The binder covers a largely helical surface, with an adjoining loop, on an effector-associated domain-containing protein from Streptomyces. Aromatic rings and small side chains lie there beside acidic ones.

Target sequence: MPERGHGEGQGPQPPARPGARPGLEQRKRLVLALEAVPVMSDPAARAQVLGLLPPEIHGSLPRSPITRVDLVGVVETCLAFPGGLTLLWQAVEMVDSGSYALGELAEVLADMPGFDGG

Starting nanobody (VHH) sequence: EVQLVESGGGLVQPGGSLRLSCAASGFDFNSYFMSWVRQAPGKGLEWIGRIIKDFYIDYNPSLKSLVTISRDNSKNTLYLQMNSLRAEDTATYYCAKSERGKGRYEDYIAALDYWGQGTTVTVSS

Predicted starting complex, target first:
Amino acid sequence: MPERGHGEGQGPQPPARPGARPGLEQRKRLVLALEAVPVMSDPAARAQVLGLLPPEIHGSLPRSPITRVDLVGVVETCLAFPGGLTLLWQAVEMVDSGSYALGELAEVLADMPGFDGG
Amino acid sequence: EVQLVESGGGLVQPGGSLRLSCAASGFDFNSYFMSWVRQAPGKGLEWIGRIIKDFYIDYNPSLKSLVTISRDNSKNTLYLQMNSLRAEDTATYYCAKSERGKGRYEDYIAALDYWGQGTTVTVSS
Repeated sequence: MPERGHGEGQGPQPPARPGARPGLEQRKRLVLALEAVPVMSDPAARAQVLGLLPPEIHGSLPRSPITRVDLVGVVETCLAFPGGLTLLWQAVEMVDSGSYALGELAEVLADMPGFDGG
Repeated sequence: EVQLVESGGGLVQPGGSLRLSCAASGFDFNSYFMSWVRQAPGKGLEWIGRIIKDFYIDYNPSLKSLVTISRDNSKNTLYLQMNSLRAEDTATYYCAKSERGKGRYEDYIAALDYWGQGTTVTVSS
């Protein structure tokens, strides 16, 4: 079955297809934006943030002692669940105290398919 | 054609409050970042803040306690609520539509591709 169905220039605009994935560059931008957030760059604080995710997401995280690798795993895991990036944003926003990096993260997330901000 | 029309400016006494509106047309309002910028007489542009869709607001830290930005996507309208106004808040206030992808506060004005005509706020006894 073809994966390319959308209403180009005709009829109502459909939502993004289920299972649409951001490209490699978008995923890289998200990983870098997460790493810039102080509570995500620190392993102990990161664990607190990730602990706020629902058990099905949290339990699926591969986790790594290398920060960049850990954040790749977080992004890829959250993308595999409906609304996973929205839940990640909510968890980060709850723990972060208004760091400059939070605005950068919000900008990157605003471009992600299926992200609605909660 | 893109249009942004600010309104709600005028004369207000020190300590007063004012709400500015920005009516938007000619583009998909829901899809863009919207910003407020002001310019005091004889001064440069000062970025006030931006609203990222409807879930996060980036404020100029020096103004964060004085202003509230909001949007009503059903009315294609951006708002700026200002409180405890002082003489130094006298300025022309502009709304603007942002290009995506800019990350730093000092760069946010450079990312603005359409501007309204402005509405003037005068804070005076």

All structures and changes in binding described here are computational predictions, unconfirmed by measurement. Numbering is sequential along each chain and follows no antibody scheme.

Initially, binder Phe33 in CDR1 and Ile52, Lys53, Phe55 and Tyr56 in CDR2 rest against the target, while binder Arg50 and Arg100 form salt bridges with target Glu107 and Asp111, respectively. Each variant is compared with its parent, the best design so far.

## Variant 1: I52W, Y56I and G101N

Binder Ile52 contacts target Ala106, Tyr56 lies against target Trp89, Leu102, Gly103 and Ala106, and Gly101 in CDR3 grazes target Glu107. With all three replaced, predicted binding goes down. No reliable pose emerges, and no single edit can be blamed.

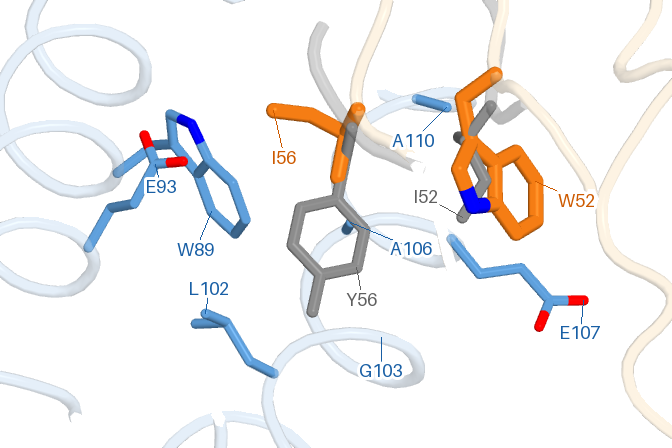
Y56I and I52W are laid onto the parent's pose near target Trp89, Leu102 and Ala106, with old side chains gray, new ones orange and target residues blue. These views use one predicted model apiece and draw its polar contacts as dashes; the text counts only contacts that most of the models share.

## Variant 2: R100K

Lysine replaces binder Arg100, the CDR3 partner of target Asp111. The variant is predicted to bind comparably to the parent, which is retained. Lysine makes no lasting contact, suggesting that this salt bridge contributes little in the starting pose.

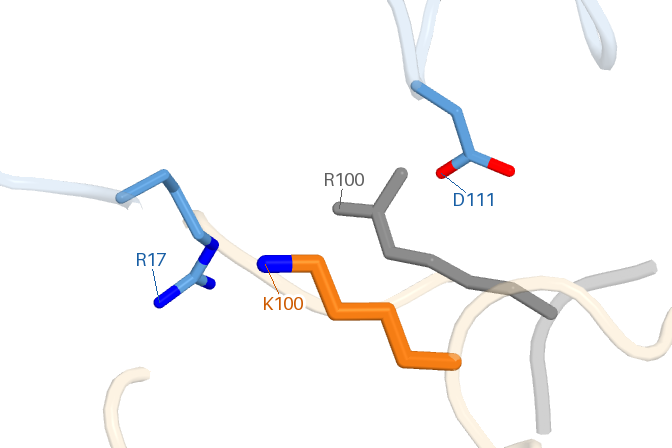
R100K is shown near target Arg17 and Asp111, with the parent laid onto the new pose.

## Variant 3: D58N

Binder Asp58 in CDR2 only brushes target Gly103. Following D58N, the nanobody is expected to bind more weakly, and its placement becomes uncertain. The lost charge may matter, but so slight a contact does not explain the result.

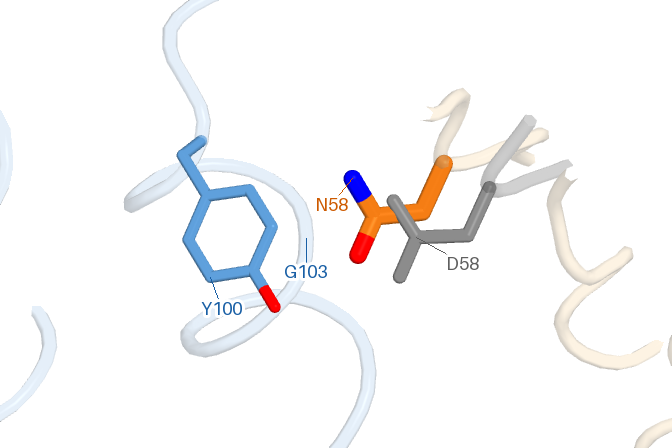
D58N is shown with target Tyr100 and Gly103.

## Variant 4: Y56N

This edit changes binder Tyr56 alone, where it meets target Trp89, Leu102, Gly103 and Ala106. With Y56N in place, modelled binding is far weaker than for the parent. No dependable pose is found, probably because a short polar amide cannot cover this nonpolar patch as a ring does.

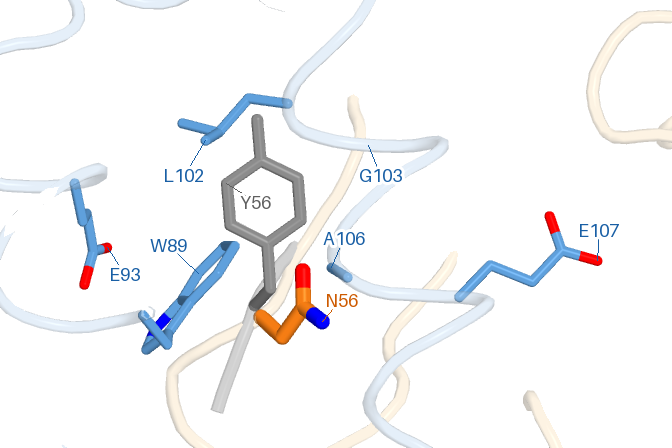
Y56N is laid onto the parent's pose beside target Trp89, Leu102, Gly103 and Ala106.

## Variant 5: F33Y, F55I and K102Y

Binder Phe33 contacts target Glu107 and Ala110, Phe55 sits among target Trp89, Ala106, Ala110, Phe115 and Gly117, and Lys102 in CDR3 skims target Glu107. The predicted outcome is a large loss of affinity. The variant cannot be placed reliably, and the effects of its edits cannot be separated.

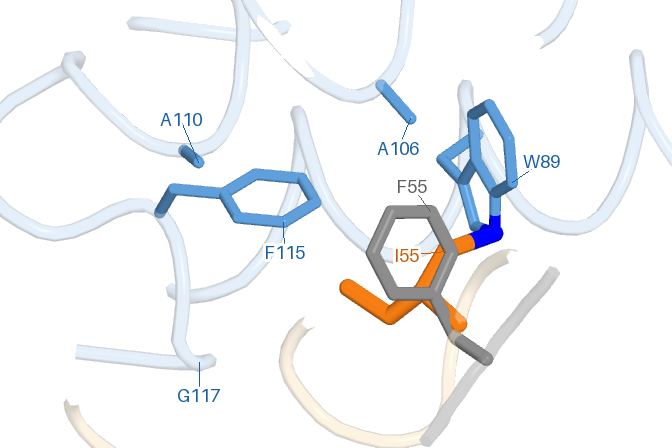
F55I is shown among target Trp89, Ala106, Ala110, Phe115 and Gly117.

## Variant 6: D58E, E99P and G103N

Binder Asp58 brushes target Gly103. In CDR3, Glu99 has no stable contact and the binder's own Gly103 grazes target Glu107. The variant is predicted to bind far more tightly and becomes the parent.

The new Asn103 settles against target Gly103 and Glu104, whereas Pro99 scarcely reaches target Glu107 and Glu58 holds no contact. The pose shifts: binder Phe33 trades target Ala110 for Gly103, binder Ile52 gains target Ala110, and binder Lys53 adds a hydrogen bond to the backbone of target Phe115. Binder Arg50 loses its salt bridge. Asn103 may supply useful packing and proline may stiffen the loop, but this variant isolates neither.

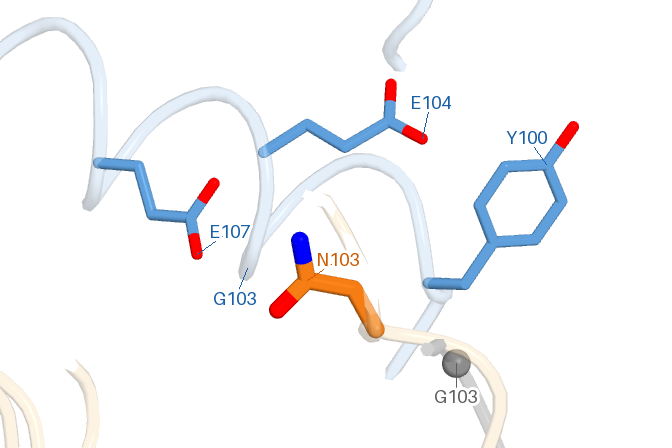
G103N is shown near target Tyr100, Gly103, Glu104 and Glu107, with the parent laid onto the new pose.

## Variant 7: D28R, D54N and Y105R

Binder Asp28 in CDR1 and Tyr105 in CDR3 have no persistent contacts, and Asp54 in CDR2 just reaches target Asp116. With these edits, predicted binding falls sharply.

Asn54 still grazes target Asp116, and Arg105 brushes target Tyr100. The pose partly reverts: binder Arg50 regains its salt bridge, Phe33 returns from target Gly103 to Ala110, and binder Ile52 loses target Glu107 and Ala110. All three edits make the binder more positive, but their individual effects are unresolved here.

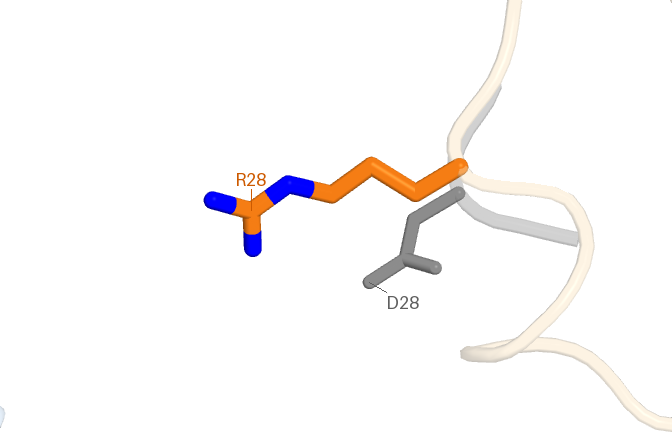
D28R is shown with the parent laid onto the new pose and no target residue close enough to draw.

## Variant 8: D54N

Binder Asp54, at the edge of target Asp116, is now edited alone. The variant is a weaker predicted binder than the parent. Asn54 keeps the marginal contact, yet the same partial reversion occurs. Aspartate may therefore support the pose indirectly, perhaps through the conformation of CDR2.

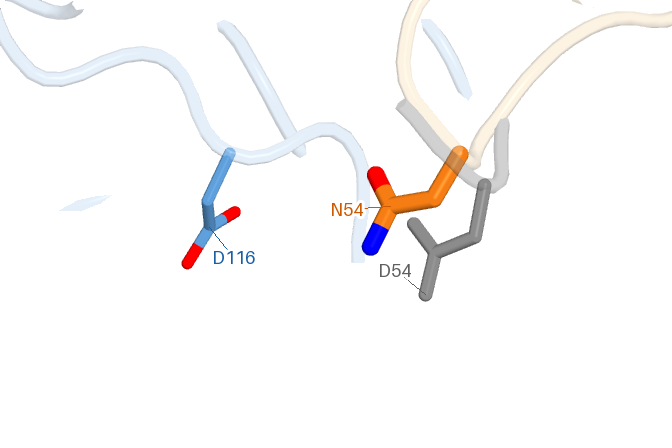
D54N is shown beside target Asp116, with the parent laid onto the new pose.

## Variant 9: K53G

Binder Lys53 rests on target Ala110 and hydrogen-bonds to the backbone of target Ala110 and Phe115. Following K53G, the nanobody is expected to bind far more weakly, with no well-defined pose. Glycine probably gives up these anchoring contacts and may also loosen the loop.

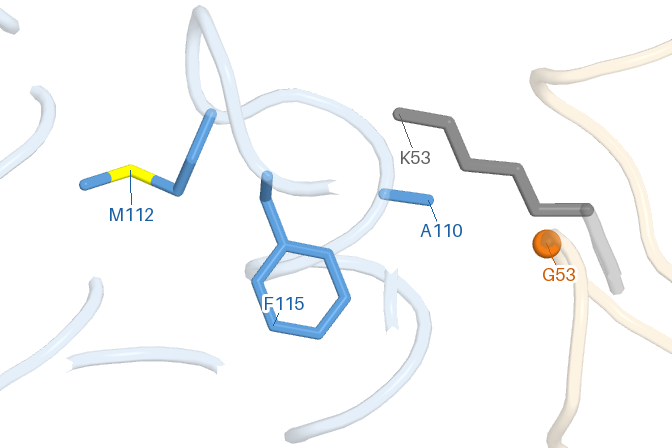
K53G is laid onto the parent's pose near target Ala110, Met112 and Phe115.

## Variant 10: F33Y, D54S and F55L

Binder Phe33 lies on target Gly103 and Glu107, Asp54 grazes target Asp116, and Phe55 contacts target Trp89, Ala106, Phe115 and Gly117. With these edits in place, computed binding is far weaker than for the parent. No convincing pose results. The added hydroxyl, lost charge and lost ring could each contribute.

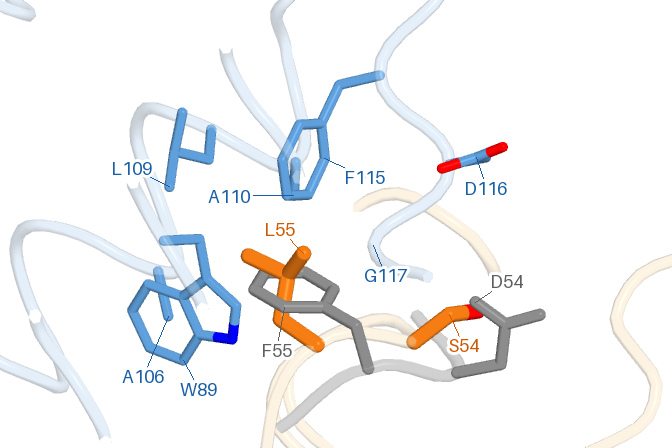
F55L and D54S are laid onto the parent's pose near target Trp89, Phe115 and Asp116.

## Variant 11: Y105R

Arginine replaces binder Tyr105, which has no lasting target contact. The predicted outcome is a gain of affinity, and this variant becomes the parent.

Arg105 also holds no stable contact, but neighbouring Arg104 gains a hydrogen bond to target Tyr100. The benefit seems indirect, through loop shape or attraction to an acidic surface. This edit is thus an unlikely cause of the loss in variant 7.

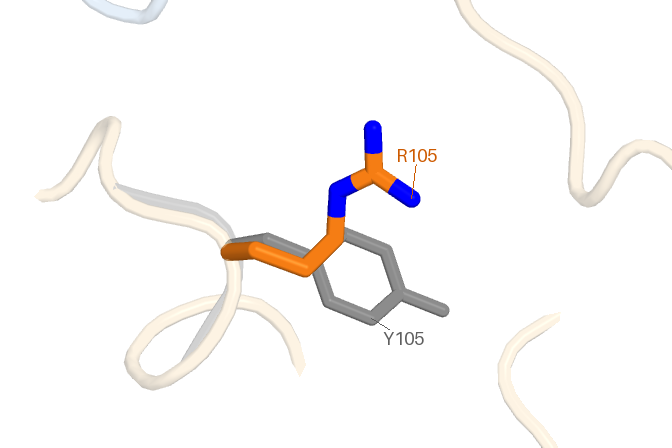
Y105R is shown with no target residue close enough to draw.

## Variant 12: G101Y

Binder Gly101 now hydrogen-bonds through its backbone to target Glu107. With tyrosine there, the nanobody is predicted to bind far more loosely.

Tyr101 keeps that bond, contacts target Arg29, Glu107, Val108 and Asp111, and hydrogen-bonds to the last of these. However, the pose shifts, and binder Lys53 loses its bond to target Phe115, while binder Arg100 loses its packing and backbone bond at target Glu107. The bulky ring apparently displaces interactions worth more than those it adds.

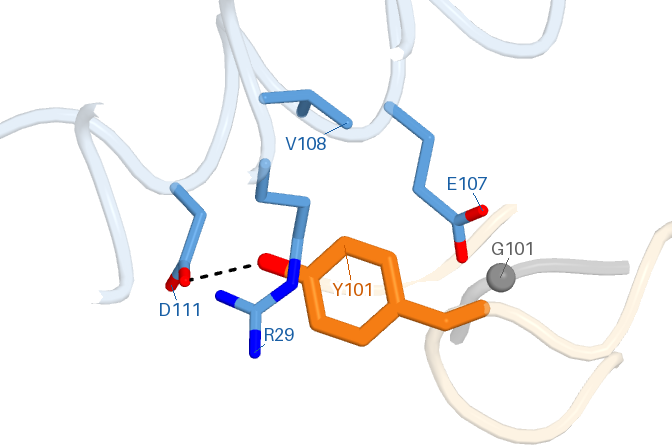
G101Y is shown among target Arg29, Glu107, Val108 and Asp111, with the parent laid onto the new pose.

## Variant 13: F55I

Binder Phe55 nestles among target Trp89, Ala106, Ala110, Phe115 and Gly117, with its backbone hydrogen-bonded to that tryptophan. With F55I, predicted binding drops steeply. Isoleucine preserves the bond but loses target Ala110 and Gly117. Hydrophobicity alone seems insufficient without the ring's reach, consistent with variants 5 and 10.

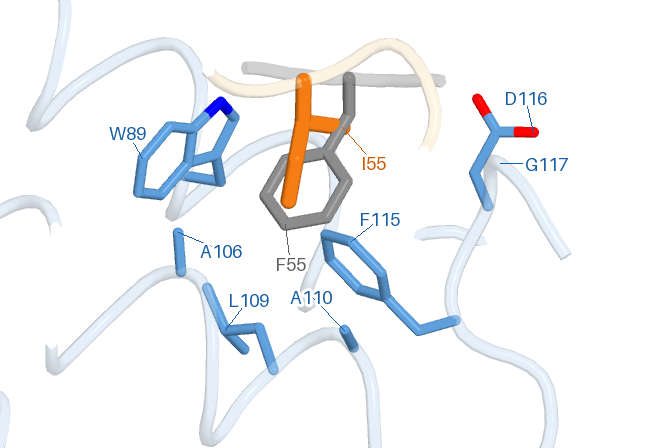
F55I is shown with target Trp89, Ala106, Ala110, Phe115 and Gly117.

## Variant 14: D54N

In the current parent, binder Asp54 lightly touches target Gly117. The D54N variant is a far weaker predicted binder. Asn54 has no stable contact and, as in variant 8, the pose shifts, restoring binder Arg50's salt bridge while binder Phe33 and Ile52 lose packing. The repetition supports an indirect role for aspartate.

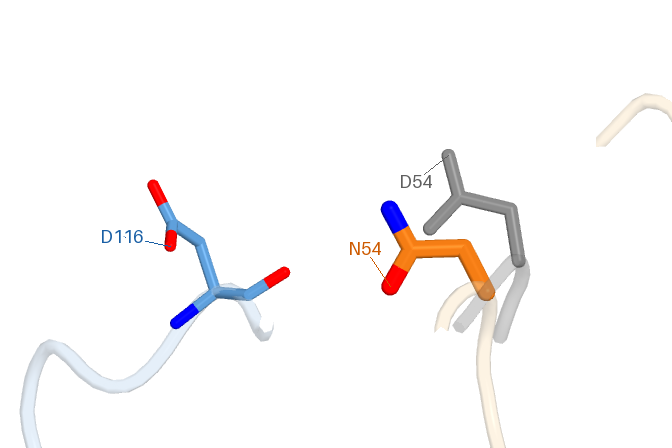
D54N is shown near target Asp116, with the parent laid onto the new pose.

## Variant 15: N103G

Binder Asn103 lies against target Tyr100 and Gly103 and hydrogen-bonds to target Glu104. Following its reversion to glycine, the nanobody is expected to bind far more weakly.

Glycine offers only a backbone bond to target Tyr100. In the shifted pose, binder Arg104 loses its bond to that tyrosine, and binder Arg100 its packing against target Glu107. This suggests that Asn103 helps position CDR3 and contributes to the gain in variant 6.

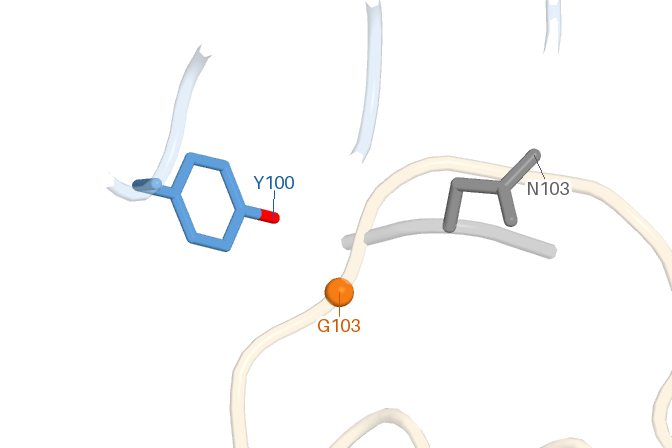
N103G is shown beside target Tyr100, with the parent laid onto the new pose.

## Variant 16: K53G, N103S and A110D

Binder Lys53 holds target Ala110 and Phe115, binder Asn103 meets target Tyr100, Gly103 and Glu104, and the binder's own Ala110 in CDR3 has no persistent contact. With these edits in place, modelled binding is far weaker than for the parent.

Gly53 and Asp110 make no lasting contacts, and Ser103 bonds to target Glu107 instead. The pose shifts, separating binder Arg104 from target Tyr100 and binder Phe33 from target Glu107. Variant 9 suggests that K53G could suffice for the loss, so the other edits cannot be judged.

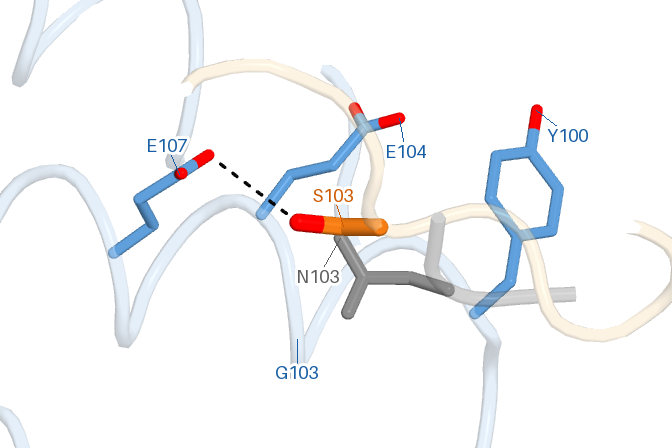
N103S is shown with target Tyr100, Gly103, Glu104 and Glu107.

## The resulting design and the target's preferences

Variant 11 is the best design. It carries D58E, E99P, G103N and Y105R, has a confidently modelled interface, and is predicted to bind far more strongly than the starting nanobody.

Final sequence: EVQLVESGGGLVQPGGSLRLSCAASGFDFNSYFMSWVRQAPGKGLEWIGRIIKDFYIEYNPSLKSLVTISRDNSKNTLYLQMNSLRAEDTATYYCAKSPRGKNRREDYIAALDYWGQGTTVTVSS

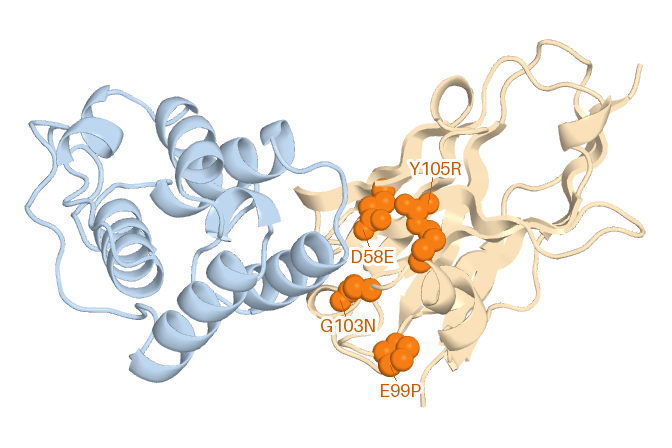
The final complex is shown with the target pale blue, the binder pale orange and side chains that differ from the start as orange spheres.

In CDR2, the predictions favor aromatic rings at binder positions 55 and 56 over the nonpolar patch around target Trp89 and Ala106, lysine at 53 to reach the target backbone, and aspartate at 54 despite its marginal contact. Binder Phe33 and Ile52 add packing along the helix, although neither is tested alone.

In CDR3, they favor glycine at 101, asparagine at 103 to engage target Tyr100 and Glu104, and arginine at 105, which may help binder Arg104 hold that tyrosine. Binder Arg100 pairs with target Glu107 and Asp111, though lysine serves about as well in the starting design.

The predictions argue against shrinking the CDR2 rings, removing the side chains at binder positions 53 or 103, placing asparagine at 54 or 58, and crowding position 101, even when a larger residue makes new contacts.